Designing a nanobody against a bacterial outer membrane lipoprotein BamD-like domain-containing protein

Target sequence: MRRTIDSTGGLAAAMLLFVTLSAAGCTGDKPKELLETAEFEERQMNLPHAKQLYEELVRQYPTSPEANTARARLAKLNRD

Starting nanobody, numbered sequentially along the chain: EVQLVESGGGLVQAGGSLRLSCVASGIGSNTEQMAWYRQPPGNERDWVATIVGSVLFYADSVKGRFTVSRDNAKNTLYLQMNSLEPEDTATYYCWDIPNKIWGQGTLVTVSS

All structures and outcomes here are a model's predictions, and none has been checked by experiment.

1. In the binder's CDR2, V52 rests against A72 and A75 of a target helix. What does V52→A do? The swap is computed to be favorable, and this variant becomes the template for further swaps. A52 keeps only the A72 contact, but binder Q33 now meets target A72, binder I97 reaches target T69, and binder W47 hydrogen-bonds to target N68. The smaller side chain probably lets the helix settle closer.

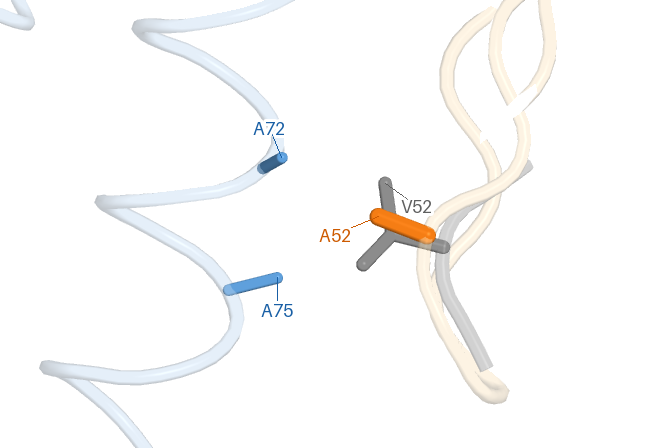
V52→A beside target A72 and A75, with the old side chain gray, the new one orange and target residues blue. Only one of the repeated predictions is pictured each time, with dashes for its possible hydrogen bonds; the text follows the consensus of the predictions, so the two can differ.

2. Binder Q33, in CDR1, and A52 both touch target A72. How does Q33→N/A52→V fare? By the model, it is far less likely to bind, and no reliable bound arrangement emerges. Valine undoes the earlier swap, and asparagine may be too short to reach A72, though its own effect is not isolated.

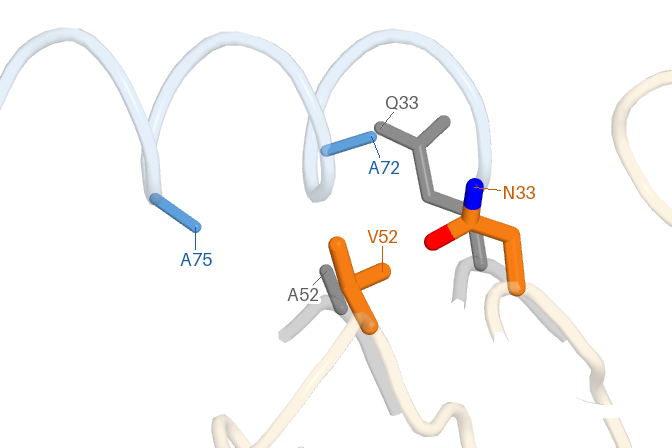
Q33→N/A52→V with target A72 and A75.

3. What follows from F57→W, where the CDR2 phenylalanine lies against target R71? Predicted binding is about the same, so the template keeps F57. Tryptophan retains R71 and adds target A75, which suggests that another aromatic ring serves here and that extra contact need not bring a gain.

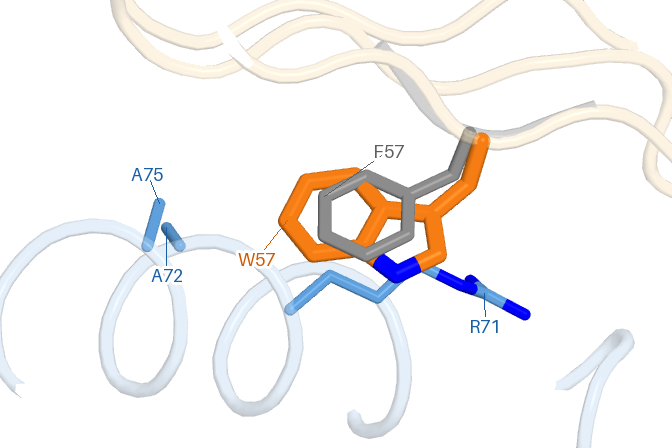
F57→W with target R71, A72 and A75.

4. CDR2's S54 only grazes target R79, and CDR3's N99 has no lasting target contact. Does S54→E/N99→R matter? It is computed to be roughly neutral and is not kept. Neither new residue engages the target steadily, so placing a glutamate near R79 yields no stable salt bridge.

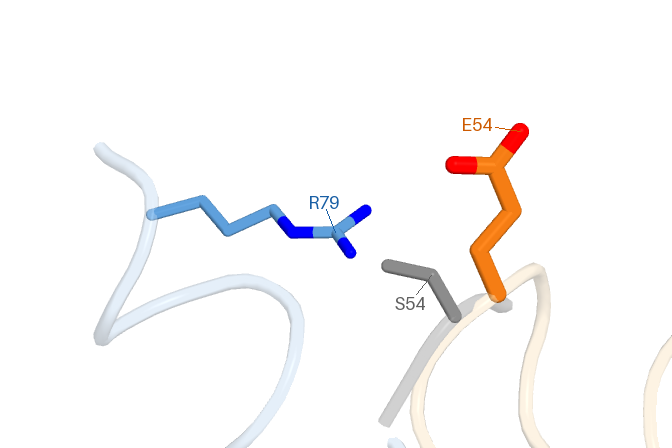
S54→E with target R79.

5. Binder F57 contacts target R71, while W95 in CDR3 covers target P65 and N68. What about F57→L/W95→R? The pair is computed to be strongly unfavorable, and the model cannot place the binder with confidence. Losing two broad aromatic surfaces plausibly undermines the packing, but this variant cannot divide the blame.

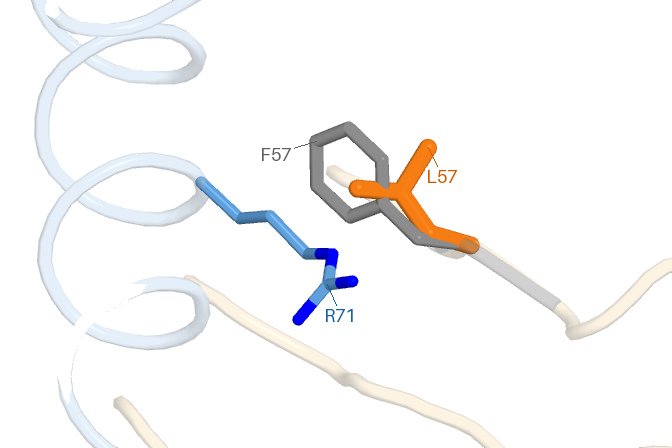
F57→L, overlaid on the template's pose, with target R71.

6. T31 in CDR1 makes no steady contact with the target. What is the effect of T31→I? The variant is about as likely to bind, by the model, and T31 stays. Isoleucine finds no target partner either, which may be why its added hydrophobic surface changes little.

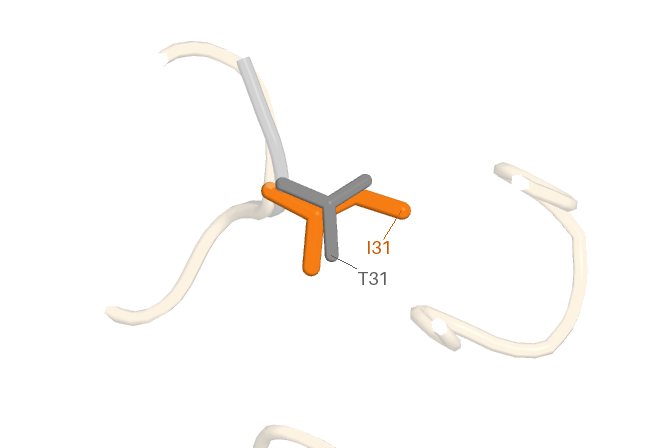
T31→I, with no target residue near enough to draw.

7. In CDR2, G53 has no regular target partner and S54 brushes target R79. How does G53→T/S54→T compare with the template? Binding becomes much less likely in the model, which finds no dependable complex. Direct contacts do not explain this. The loop may need glycine's backbone freedom, or may not accommodate two branched residues.

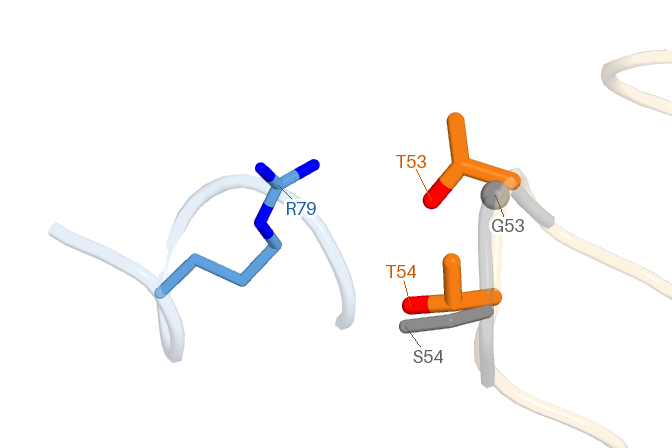
G53→T/S54→T with target R79.

8. I97 in CDR3 sits against target N68 and T69. What happens with I97→R? This swap is computed to be highly unfavorable, leaving the binding mode uncertain. A long, charged side chain probably fits poorly where a compact hydrophobic one lay against the helix.

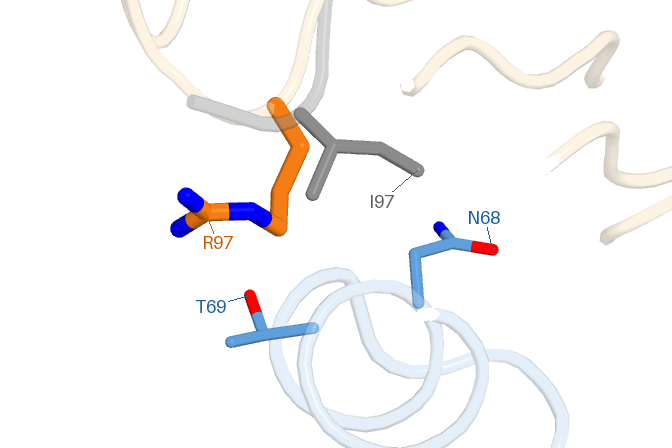
I97→R, overlaid on the template's pose, with target N68 and T69.

9. What does G53→P/I97→Y do, given that binder G53 lacks steady contacts and binder I97 touches target N68 and T69? The model rates the variant far less likely to bind and gives it no convincing placement. Proline could distort CDR2, and tyrosine could crowd the target helix; either might be enough.

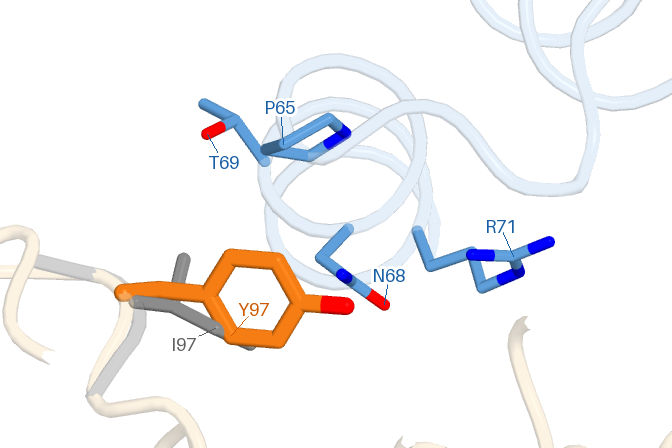
I97→Y, overlaid on the template's pose, with target P65, N68, T69 and R71.

10. Neither S29 nor T31 in CDR1 touches the target consistently. How does S29→A/T31→V turn out? It is computed to be favorable, and both swaps join A52 in the template. The new residues make no steady target contact either, so contacts leave the gain unexplained. An effect on the loop's shape is possible, and neither swap can be credited alone.

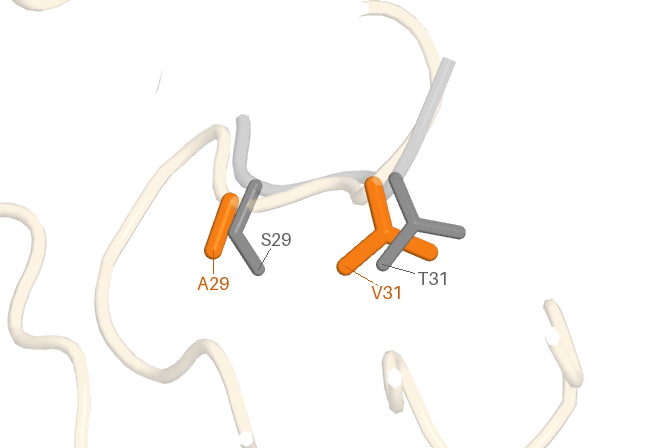
S29→A/T31→V, with no target residue near enough to draw.

11. A35 in CDR1 just reaches target N68, while T50 in CDR2 hydrogen-bonds to N68 and leans on target R71. What comes of A35→M/T50→V? The computed effect is very unfavorable, with no well-defined complex. Valine resembles threonine in shape but lacks its hydrogen-bonding hydroxyl, and methionine may overfill the space beside N68.

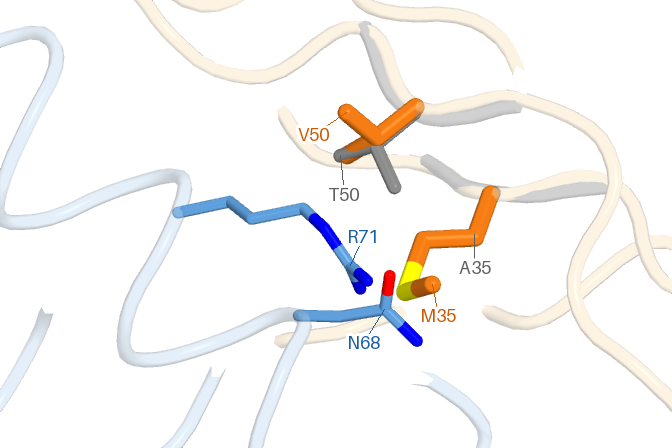
A35→M/T50→V, overlaid on the template's pose, with target N68 and R71.

12. CDR2's V55 meets target A75. What does V55→E change? The variant is much less likely to bind, by the model. Glutamate still touches A75, but holding a carboxylate against a methyl group probably costs it hydration with no salt bridge in return.

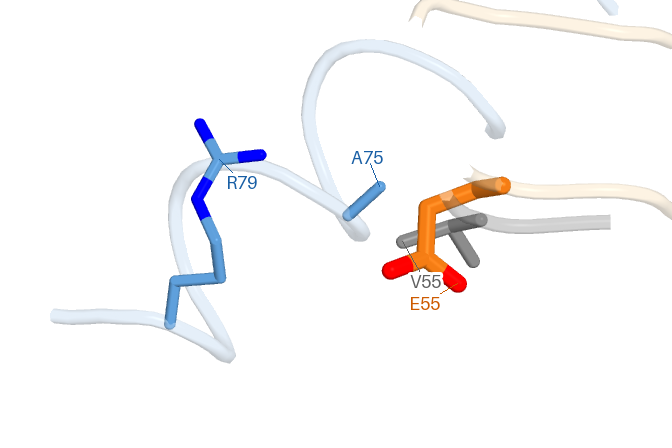
V55→E with target A75 and R79.

13. Binder A52 and F57 contact target A72 and R71, respectively. How does A52→R/F57→Y perform? It is computed to be sharply unfavorable, and no trustworthy pose results. Arginine is the likelier cause, since shrinking position 52 helped and position 57 accepted another aromatic ring, but tyrosine is not tested alone.

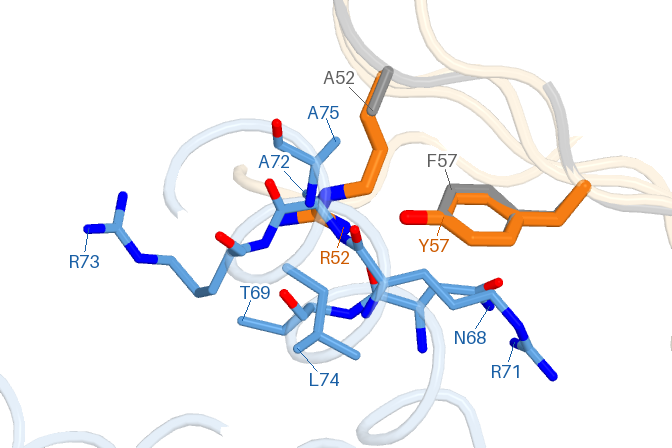
A52→R/F57→Y, overlaid on the template's pose, with target residues including R71, A72 and A75.

14. With binder V55 against target A75, what is the result of V55→L? Modelled binding is far less likely, and the binder's position becomes uncertain. Leucine is hydrophobic too, so this result and the glutamate one together suggest that the site needs valine's short, branched shape.

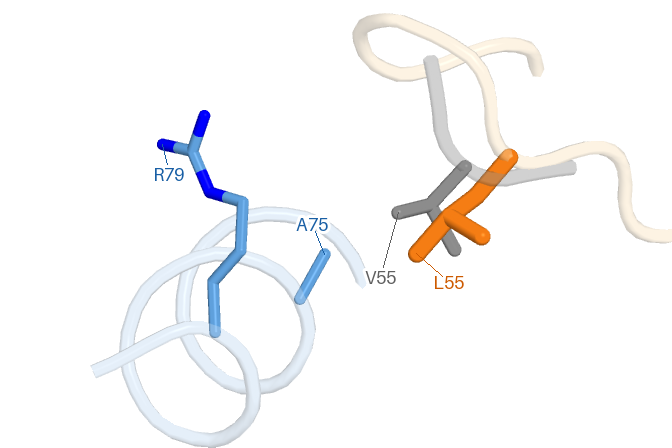
V55→L with target A75 and R79.

15. What does F57→L do alone, replacing the binder ring that lies on target R71? The single swap is computed to be strongly unfavorable, with no reliable docking. Since tryptophan is tolerated, a flat aromatic face seems important, perhaps for a cation–π interaction with arginine. This swap could account for variant 5 by itself, leaving the effect of W95→R unknown.

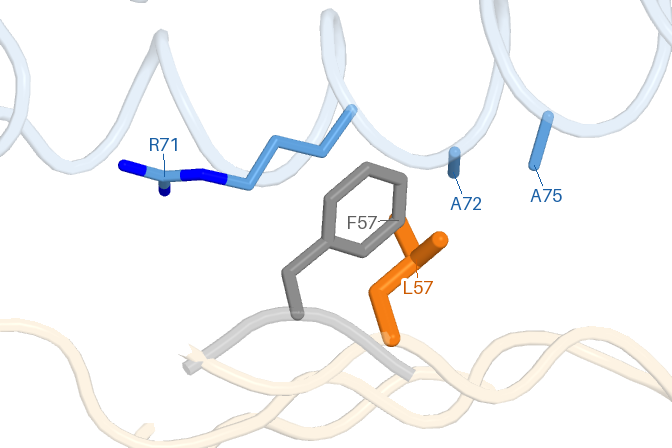
F57→L with target R71, A72 and A75.

16. Binder A35 lightly touches target N68, and in the current template S54 hydrogen-bonds to target R79. What about A35→G/S54→L? By the model, this variant is far less likely to bind and has no settled pose. Glycine may loosen the strand beneath N68, while leucine gives up the hydrogen bond and adds bulk; the pair does not separate these effects.

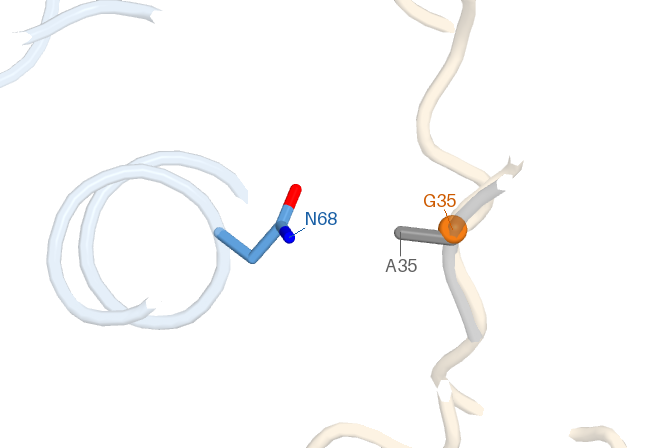
A35→G with target N68.

17. Binder T50 hydrogen-bonds to target N68 and contacts target R71. How does T50→I fare? The swap is computed to be very unfavorable, and the model finds no credible complex. Isoleucine removes the hydroxyl and takes more room, so a small polar residue appears necessary, consistent with variant 11.

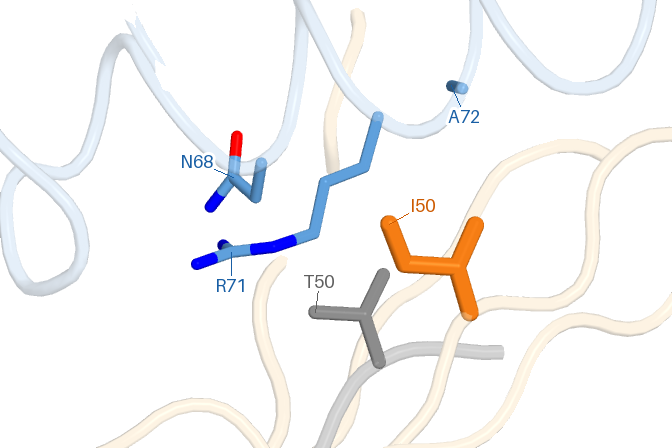
T50→I with target N68, R71 and A72.

18. What follows from S54→A, at the binder serine that hydrogen-bonds to target R79? The predicted likelihood of binding hardly moves, and the template keeps serine. Alanine makes no steady target contact, so the bond looks dispensable. The loss in variant 16 therefore more probably reflects glycine at 35 or leucine's bulk.

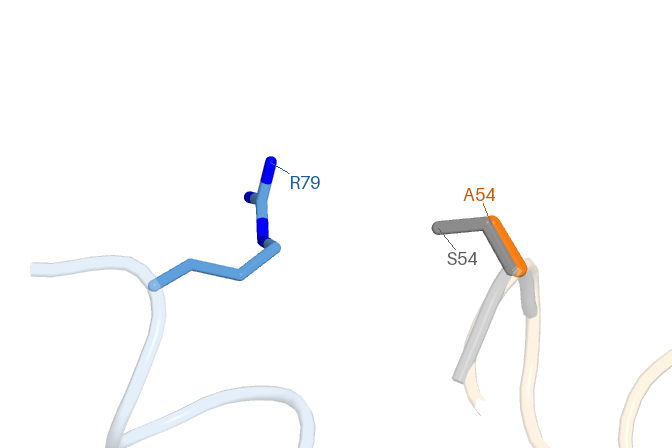
S54→A with target R79.

19. Binder Q33 lies against target A72. What does Q33→E do? The variant is more likely to bind, by the model, and becomes the template. E33 keeps the A72 contact and forms a salt bridge with target K76. Glutamate probably helps by preserving glutamine's reach while adding a complementary charge.

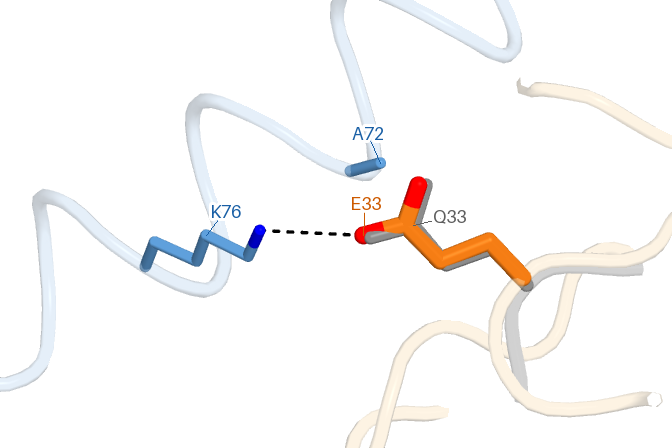
Q33→E with target A72 and K76.

The best design overall carries S29→A/T31→V/Q33→E/V52→A. By the model, it is far more likely to bind than the starting nanobody, although confidence in its predicted interface is only moderate.

Final sequence: EVQLVESGGGLVQAGGSLRLSCVASGIGANVEEMAWYRQPPGNERDWVATIAGSVLFYADSVKGRFTVSRDNAKNTLYLQMNSLEPEDTATYYCWDIPNKIWGQGTLVTVSS

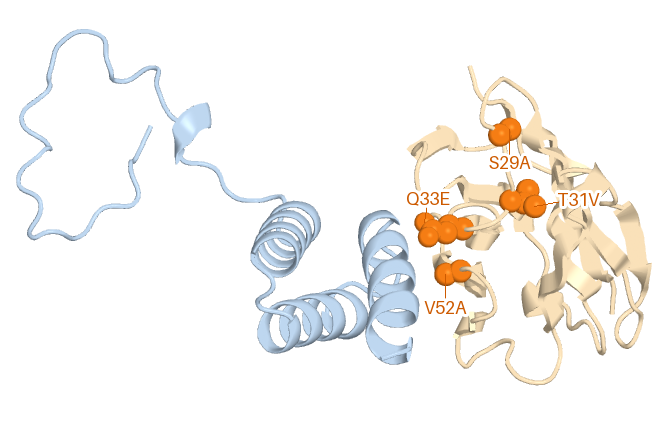
The whole final complex, with the target pale blue, the binder pale orange and side chains that differ from the start as orange spheres.

The predictions favor a binder that holds the target's T63–S64 loop and the helical surface after it. In the binder's framework, Y37, D46 and W47 hydrogen-bond to that loop, and Y37 and W47 also bond to target N68; none of the three is varied here. Around N68, the favored binder also has a small hydroxyl-bearing T50 and a compact hydrophobic I97, and it retains A35 and W95, which are changed only in pairs.

Further along the helix, the model prefers an aromatic ring at binder position 57 against target R71, a small alanine at 52 against target A72, valine at 55 against target A75, and glutamate at 33 to pair with target K76. Binder A29 and V31 help as a pair without steady target contact. The swaps to avoid are those that remove the ring at 57 or the hydroxyl at 50, or put longer or charged side chains at 55 or 97. Bulk at 52 and replacement of binder G53 also look risky, though the largest losses there come from paired swaps.